# Mutations in a minibinder against an AbrB/MazE/SpoVT family protein

The target is an AbrB/MazE/SpoVT family DNA-binding domain-containing protein.

Target sequence: MLKINKGDTKMKCPECNKGLKKIKIKIQDANTPVTSFQCGSCGYFEFEEKEIGKAIEEIKLKEMPLKIKQKIIKLSQDRLGMYFNRDVVRSLDLKSGEDIFVSIPDKNHIVLKIDNR

Starting binder sequence: QRNYNMTLDIEFEATEYGKGGETLGTVRLRMKRRIKSEEEEDEMILEGLRRITRESLDNSPEAEVIDIKMRLRFQ

Structure prediction before any mutation:
């Protein structure tokens, strides 16, 4: 386990107690820059804890497309299916074995309602 | 809580910028790993960000800003 700064954004290296340099990290899919701390003496490196945690959450949200194009797949002789995209599985917390109700409100829509929730 | 059990392929590209906004260099990193949980996904992303940032600083020690692009693919 890497040591982290205690309390606030201290400028001292937890490994060698020398000064830390702050470097701004811009991540394309995160809304705000992430502060990193680097020690030139011992090679210590860490991100500001709250900022990197938030950035990772934002990155994971951005990996979910607003519109997912998928192909219907053949499961057997007369059966078709589709995979649930990982973003859908995560967002709805889908689990193997759960029941869903399927309805067709019109020719262009399939509605899945998760049972028991 | 979820059971992932999928392969995550991440491409990182970092561009290092100096004090005047000049481009100092570019570093690339690719990671491909089977992950089994959300925690493993988070750890892989964090590990990659640490690695690309460290490589960028080694490549351009005078960098003031590191700009990172990521592309994630699940297989």
């Amino acid at each position: 386990m890497l040591k982290i700064n205690k309390g606030d954004t201290k400028m001292k290296c937890p490994e060698c107690n020398k000064g830390l340099k702050k470097i701004k990290i811009k991540i394309q899919d995160a809304n705000t820059p992430v502060t990193s701390f680097q020690c030139g003496s011992c090679g210590y490196f860490e991100f500001e804890e709250k900022e990197i945690g938030k950035a990772i959450e934002e990155i994971k949200l951005k990996e979910m497309p607003l519109k997912i194009k998928q192909k219907i797949i053949k499961l057997s002789q007369d059966r078709l299916g589709m995979y649930f995209n990982r973003d859908v599985v995560r967002s709805l917390d889908l689990k193997s074995g759960e029941d869903i109700f399927v309805s067709i409100p019109d020719k262009n829509h399939i509605v899945l309602k998760i049972d028991n929730r | 809580q979820r059971n992932y059990n999928m392969t995550l392929d991440i491409e990182f590209e970092a561009t290092e910028y100096g004090k005047g906004g000049e481009t100092l260099g570019t570093v690339r990193l690719r990671m491909k790993r089977r992950i089994k949980s959300e925690e493993e996904e988070d750890e892989m992303i964090l590990e990659g960000l640490r690695r690309i940032t460290r490589e960028s600083l080694d490549n351009s020690p005078e960098a003031e800003v590191i700009d990172i692009k990521m592309r994630l693919r699940f297989q």

All structures and outcomes here are computed, not measured, and may not reflect real binding.

## I68W

Binder Ile68, in strand 3, rests against target Ile25 and forms backbone hydrogen bonds with target Lys26 and Gln28. Compared with the starting design, I68W is predicted to be worse and is dropped. Tryptophan keeps these contacts and reaches target Ile27 and Phe47, but the binder shifts and its Leu49 loses target Ile27. The indole probably crowds the neighboring packing.

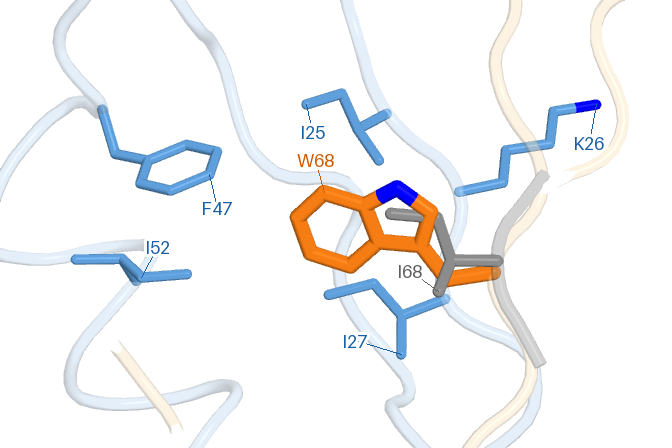
I68W beside target Ile25, Ile27 and Phe47, with the old side chain gray, the new one orange and target residues blue. The close-ups each come from a single predicted structure, whose polar contacts are dashed; the text goes by what most predictions agree on, which may be fewer bonds.

## E41H

Binder Glu41, in helix 1, lies against target Lys60, near target Glu63. E41H is expected to favor complex formation, and this candidate becomes the current lead. Histidine still touches Lys60 and now hydrogen-bonds to Glu63, so the gain plausibly comes from replacing a repulsive negative charge with a hydrogen-bond donor.

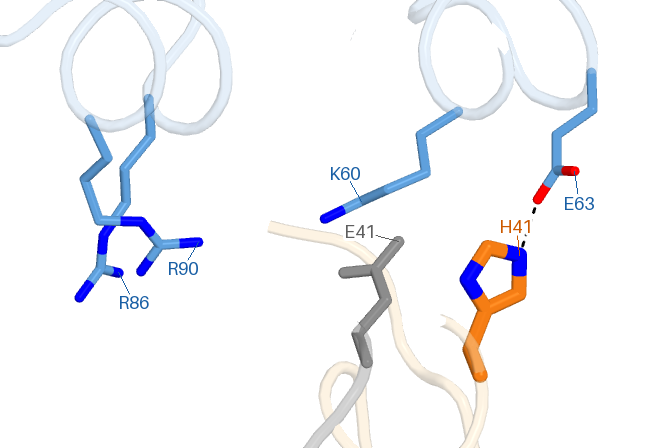
E41H with target Lys60 and Glu63.

## R2M+E38M+R54A+D67Q

In the binder, loop residue Arg2 touches target Met64, Glu38 pairs with target Lys60, Arg54 contacts target Gly43 and Phe45, and Asp67 grazes target Lys26. Together these mutations weaken predicted binding and are discarded. Gln67 settles against Lys26, but Met38 cannot form the salt bridge, and Met2 and Ala54 make no lasting contact. Any of these losses could contribute.

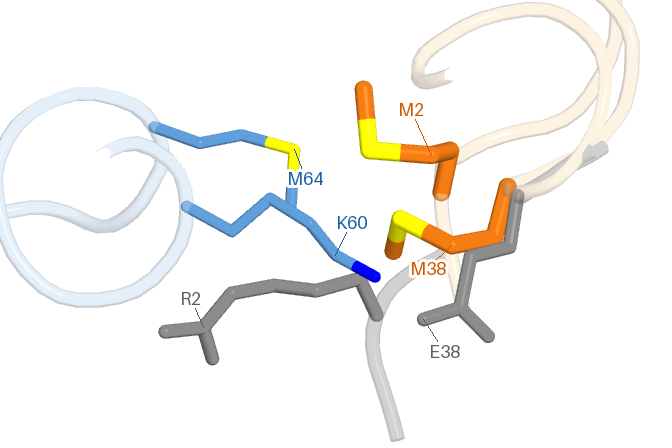
E38M and R2M with target Lys60 and Met64, the old binder overlaid on the new pose.

## R2Y+E64Q+V65I+L72E

Binder Arg2 touches target Met64. Along strand 3, Glu64 pairs with the backbone of target Lys24, Val65 touches target Lys26, and Leu72 meets target Glu63. Placed in the current lead, this set shifts modelled binding unfavorably and is not kept. Tyr2 moves to target Leu92, Gln64 loses the backbone bond, and binder His41 loses its hydrogen bond. Repulsion between Glu72 and target Glu63 is one possible cause.

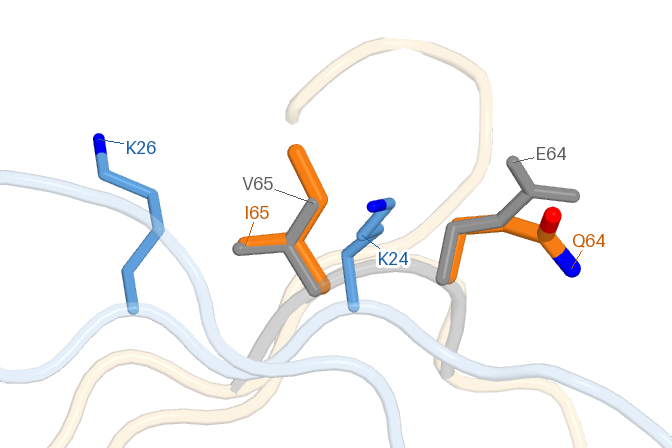
V65I and E64Q with target Lys24 and Lys26, the old binder overlaid on the new pose.

## R2I+R50I+L57E+E64M

In binder helix 1, Arg50 forms a salt bridge with target Glu46, and Leu57 covers target Ile23, Gln38 and Phe45. Binder Arg2 and Glu64 contact target Met64 and Lys24, respectively. The variant is predicted to lose much of its affinity and is rejected. It cannot be placed reliably on the target. Removing a salt bridge and charging a largely nonpolar contact may both hurt, but no mutation is isolated.

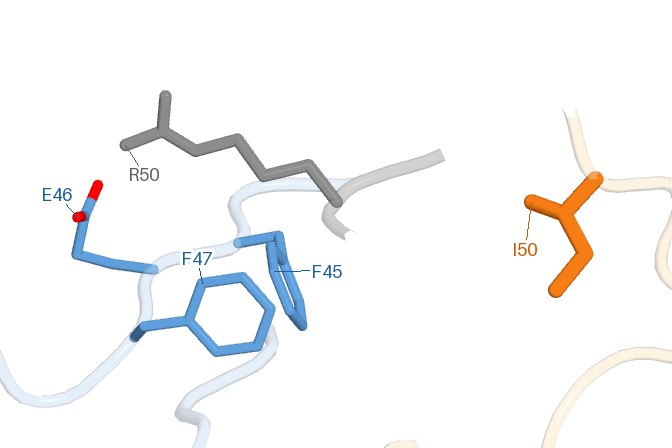
R50I overlaid on the earlier pose, with target Phe45, Glu46 and Phe47.

## T53Y+V65Y+I66E+L72H

Binder Thr53, Val65 and Leu72 touch target Phe45, Lys26 and Glu63, respectively, while Ile66 covers target Ile23 and Ile25 and pairs with that strand's backbone. The candidate is computed to be about equivalent to the current lead, which stays. In a shifted pose, positions 65 and 66 largely let go. Tyr53 spreads over target Ile25 and Phe45 and hydrogen-bonds to target Gln38, and His72 bonds to Glu63, perhaps offsetting the loss.

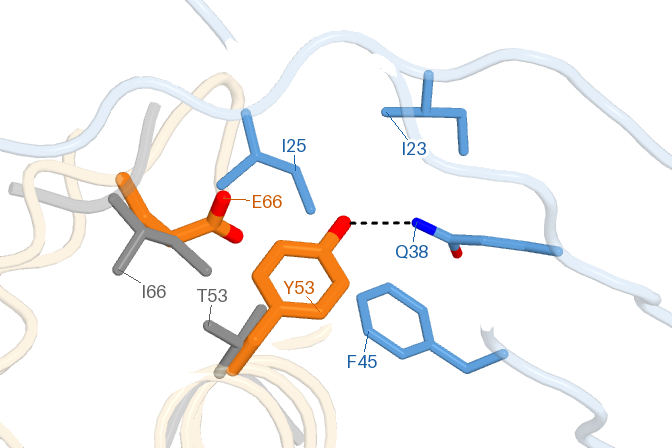
T53Y and I66E with target Ile23, Ile25, Gln38 and Phe45, the old binder overlaid on the new pose.

## L49K+L57Y+P61S+V65I

Binder Leu49 sits on target Ile27 and Phe47, and Leu57 on target Ile23, Gln38 and Phe45. The backbone of binder Pro61 bonds to target Lys21, and Val65 touches target Lys26. The combination is expected to strongly disfavor complex formation and is dropped. No dependable pose emerges. Lysine at the hydrophobic position 49 is a reasonable suspect, since burying a charge is costly.

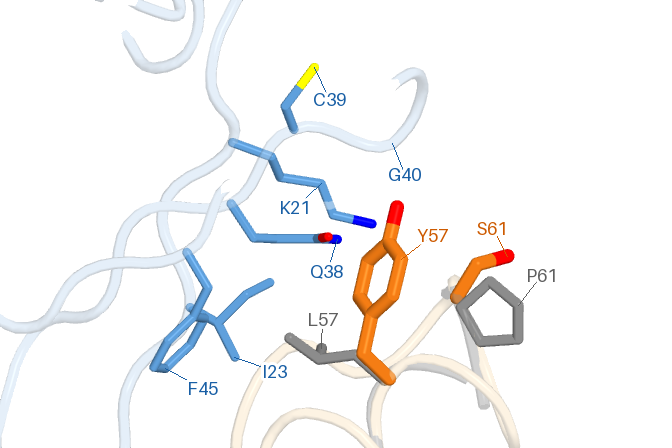
L57Y and P61S overlaid on the earlier pose, with target Lys21, Ile23, Gln38 and Phe45.

## L72R

Binder Leu72 lies against target Glu63. L72R leaves predicted binding essentially as is, and the current lead stands. Arginine forms salt bridges with target Asp29 and Glu63 and a hydrogen bond to the backbone of target Ile59. The cost of desolvating and ordering these charged groups may cancel their attraction.

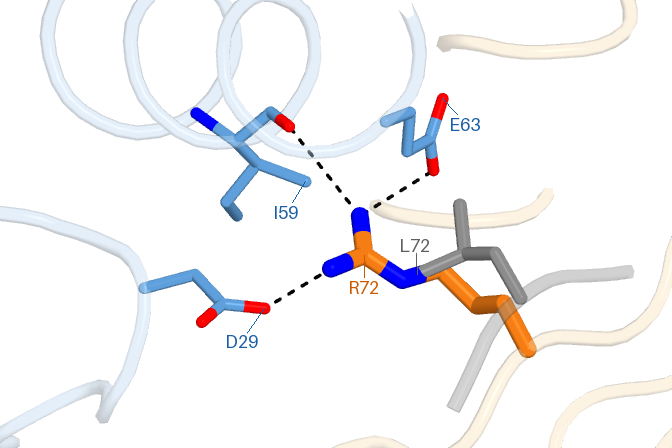
L72R with target Asp29, Ile59 and Glu63.

## E38R+I45D+L46N+K69R

Binder Glu38 pairs with target Lys60, Ile45 touches target Ile59, Leu46 nestles among target Phe47, Ile52 and Ile56, and Lys69 meets target Gln28. In the current lead, these mutations shift computed binding very unfavorably and are discarded. Arg69 gains a hydrogen bond to Gln28, but Arg38 faces a like charge, Asp45 sits on Ile56, and Asn46 hardly reaches its neighbors. Repulsion and poorer hydrophobic packing probably combine.

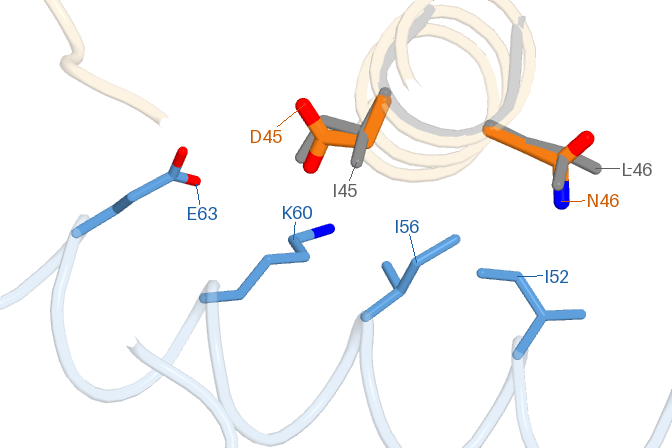
L46N and I45D with target Ile52, Ile56, Lys60 and Glu63, the old binder overlaid on the new pose.

## D42L+L49G+V65I+K69R

Binder Asp42 forms a salt bridge with target Lys60, Leu49 covers target Ile27 and Phe47, and Val65 and Lys69 touch target Lys26 and Gln28. This variant suffers a large loss of predicted affinity and is rejected. Its position on the target is uncertain. Glycine removes a hydrophobic side chain and may destabilize the helix, while leucine cannot replace the salt bridge.

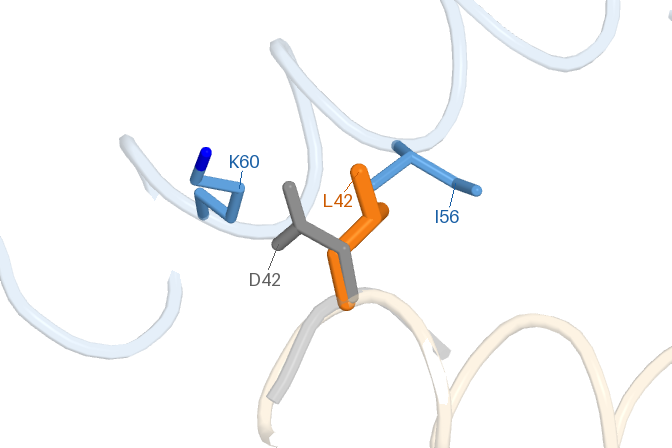
D42L overlaid on the earlier pose, with target Ile56 and Lys60.

## E64Q

Binder Glu64 hydrogen-bonds to target Lys24, backbone to backbone. Against the current lead, E64Q is predicted to be roughly equivalent and is not adopted. Glutamine keeps the bond, as might be expected of an interaction that does not use the side chain.

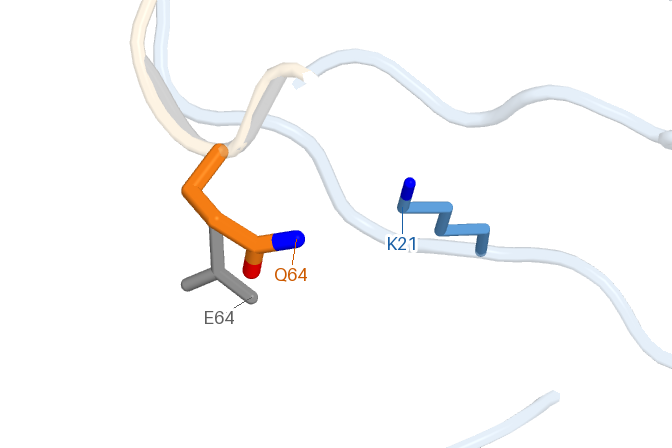
E64Q with target Lys21, the old binder overlaid on the new pose.

## Y4A+T53I+D67E+I68T

Binder Tyr4 and Asp67 only brush target Lys60 and Lys26, while Thr53 touches target Phe45 and Ile68 touches target Ile25. The set is expected to disfavor complex formation sharply and is dropped. Ile53 adds contact with target Ile25 and Phe47. Thr68 keeps the backbone pairing but leaves Ile25, and binder Ile45 leaves target Ile59. A small polar residue may underfill position 68, although its effect is not isolated.

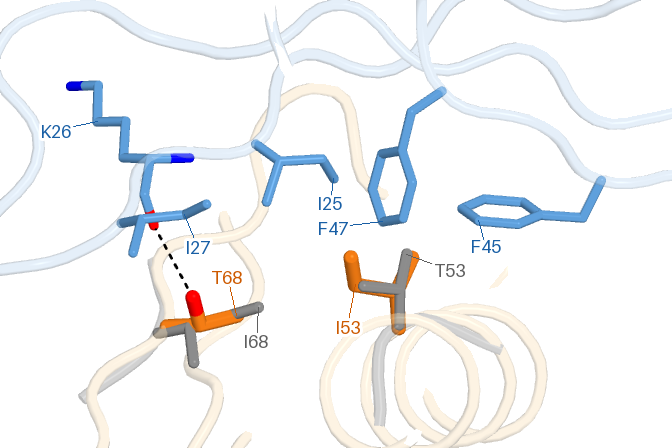
I68T and T53I with target Ile25, Lys26, Phe45 and Phe47, the old binder overlaid on the new pose.

## R2I

Binder Arg2 rests on target Met64. R2I alone greatly weakens modelled binding and is discarded. Ile2 has no stable partner, binder His41 loses its hydrogen bond to target Glu63, and binder Thr7 pairs with the backbone of target Ser91. These changes do not readily explain so large an effect. The mutation may also have contributed to the result for R2I+R50I+L57E+E64M.

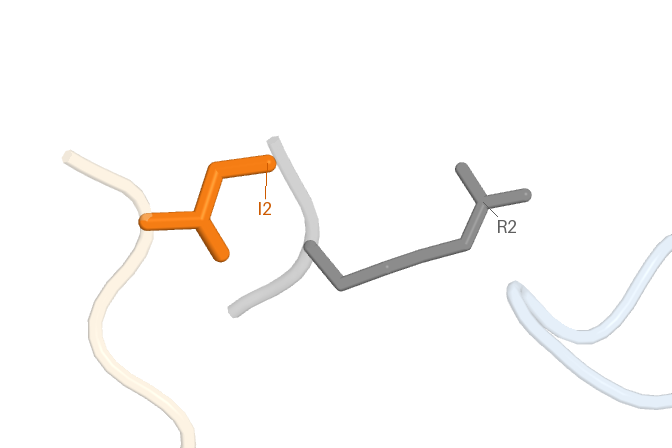
R2I, the old binder overlaid on the new pose, with no target residue near enough to draw.

## G20R+I45L+T53V+L72R

Binder Gly20, in a loop, makes no steady contact, while Ile45, Thr53 and Leu72 touch target Ile59, Phe45 and Glu63, respectively. Placed in the current lead, the set shifts predicted binding favorably, and all four mutations are carried forward. Leu45 spans target Ile59 and Lys60, Val53 covers target Ile25, Phe45 and Phe47, and Arg72 bridges target Asp29 and Glu63. Because Arg20 finds no partner and L72R alone is neutral, better nonpolar packing at 45 and 53 is a plausible but unproven explanation.

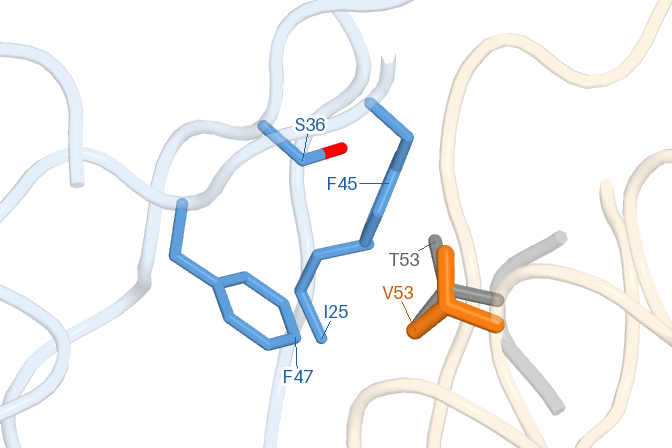
T53V with target Ile25, Ser36, Phe45 and Phe47.

## R2N+L45K+L57F+K69A

Binder Arg2 now grazes target Asp87 and Arg90. Leu45 lies on target Ile59 and Lys60, Leu57 on target Ile23, Gln38 and Phe45, and Lys69 on target Gln28. The variant loses predicted affinity and is not kept. As the binder shifts, Lys45 trades its packing for a salt bridge with target Glu63, and Phe57 leaves Phe45 for target Cys39 and Gly40. The new contacts apparently do not repay the lost ones.

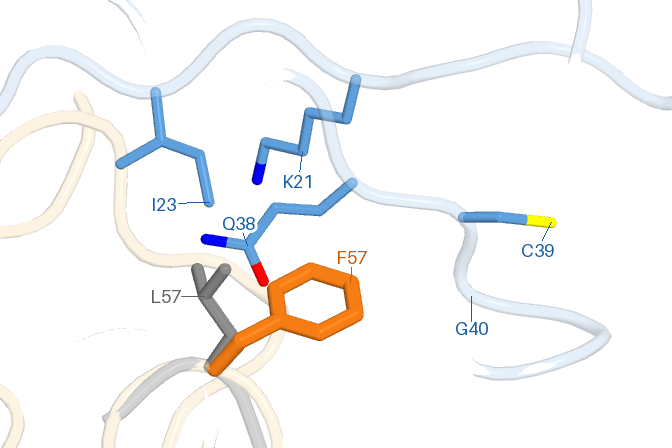
L57F with target Ile23, Gln38, Cys39 and Gly40, the old binder overlaid on the new pose.

## R2L+E38A+L46R+L57V

Binder Arg2 grazes target Asp87 and Arg90, Glu38 pairs with target Lys60, Leu46 touches target Phe47, Ile52 and Ile56, and Leu57 touches target Ile23, Gln38 and Phe45. The candidate is computed to be about level with the current lead, which is retained. Leu2 reaches target Met64 and Lys67, and Arg46 forms a salt bridge with target Glu49. These gains may balance the lost bridge at 38 and reduced packing at 46 and 57.

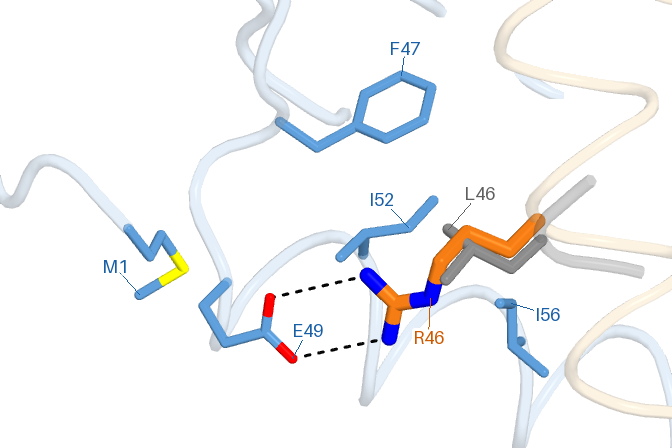
L46R with target Phe47, Glu49, Ile52 and Ile56.

## L24Y+I35V+H41E+D42E

Binder Leu24 and Ile35, in strand 2, have no steady target contact, while His41 bonds to target Glu63 and Asp42 pairs with target Lys60. The mutations are expected to disfavor complex formation and are dropped. Glu42 keeps the salt bridge, and Tyr24 and Val35 stay out of contact. Glu41 loses the hydrogen bond and is the likeliest cause, since it reverses E41H.

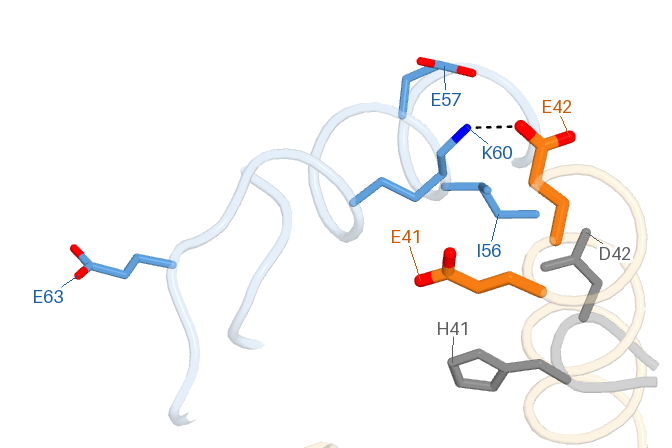
D42E and H41E with target Ile56, Glu57, Lys60 and Glu63.

## H41F+L45Y+L49Q+I68L

Binder His41 bonds to target Glu63, Leu45 touches target Ile59 and Lys60, Leu49 covers target Ile27 and Phe47, and Ile68 meets target Ile25. These mutations severely weaken predicted binding and are rejected. Phe41 cannot supply the hydrogen bond, Gln49 loses Ile27 as Leu68 reaches it, and binder Arg72 loses its bridge to target Asp29. Several disruptions probably add up.

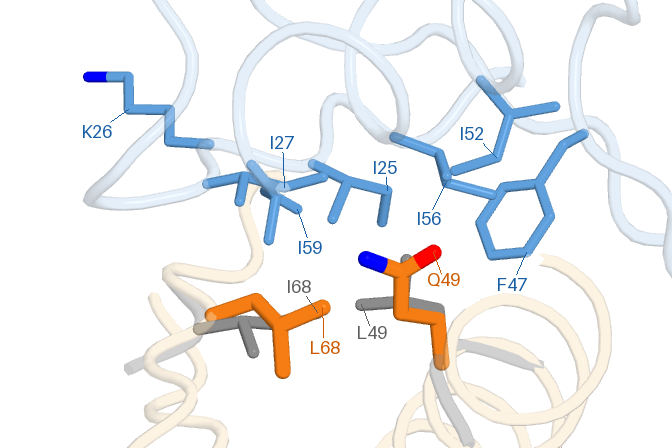
I68L and L49Q with target Ile25, Ile27 and Phe47, the old binder overlaid on the new pose.

## E38N

Binder Glu38 forms a salt bridge with target Lys60 but also lies near target Glu57. In the current lead, E38N leaves modelled binding about where it was and is not adopted. Asparagine hydrogen-bonds to Lys60, and relief of the repulsion may compensate for the lost bridge.

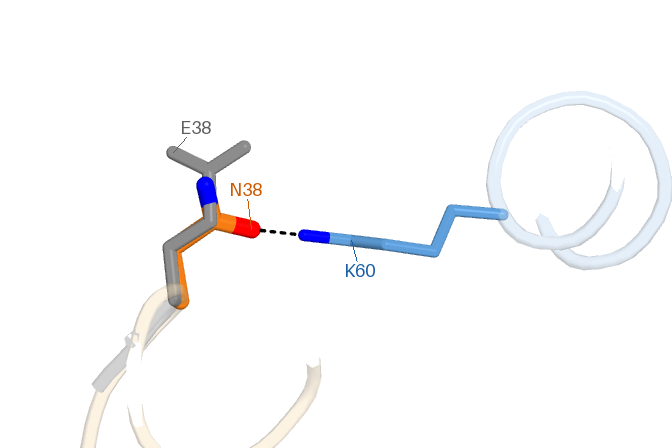
E38N with target Lys60.

## Final design

The best design, E41H+G20R+I45L+T53V+L72R, is predicted to be far better than the start, with a confidently modelled interface.

Final binder sequence: QRNYNMTLDIEFEATEYGKRGETLGTVRLRMKRRIKSEEEHDEMLLEGLRRIVRESLDNSPEAEVIDIKMRRRFQ

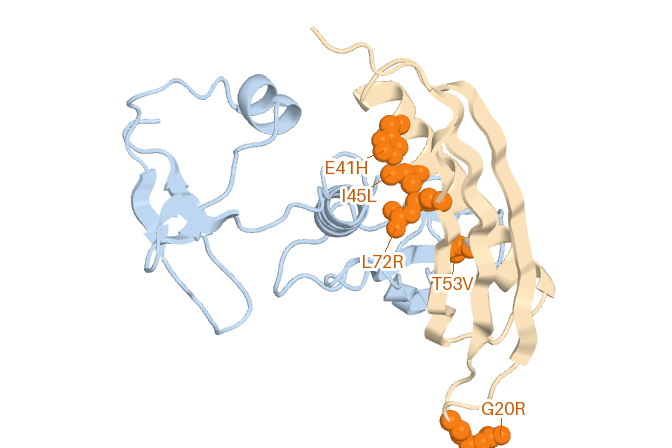
The final complex, with the target pale blue, the binder pale orange and side chains that differ from the start as orange spheres.

## What the predictions favor against this target

The predictions favor a binder strand that pairs with the backbone of target Lys24, Lys26 and Gln28 through positions 64, 66 and 68, beside a helix that covers the target's hydrophobic face. Moderately sized aliphatic side chains suit that face: Leu45 on target Ile59, Leu49 on target Ile27 and Phe47, Val53 on target Ile25, Phe45 and Phe47, and Ile68 on target Ile25. Binder Leu46, Leu57 and Ile66 extend the packing, although each is replaced without net predicted cost in a combination that gains other contacts.

At the polar edge, histidine is favored over glutamate at position 41, next to target Glu63. Binder Arg72 complements target Asp29 and Glu63 but brings no gain alone. Binder Glu38 and Asp42 pair with target Lys60, and neutral amides are tolerated at 38 and 64.

Single mutations argue against tryptophan at 68 and, for unclear reasons, isoleucine at 2. With less certainty, because the evidence comes from combinations, the predictions also discourage charged residues at 45, polar residues or glycine at 49, other replacements of Ile68, and an acid at 72.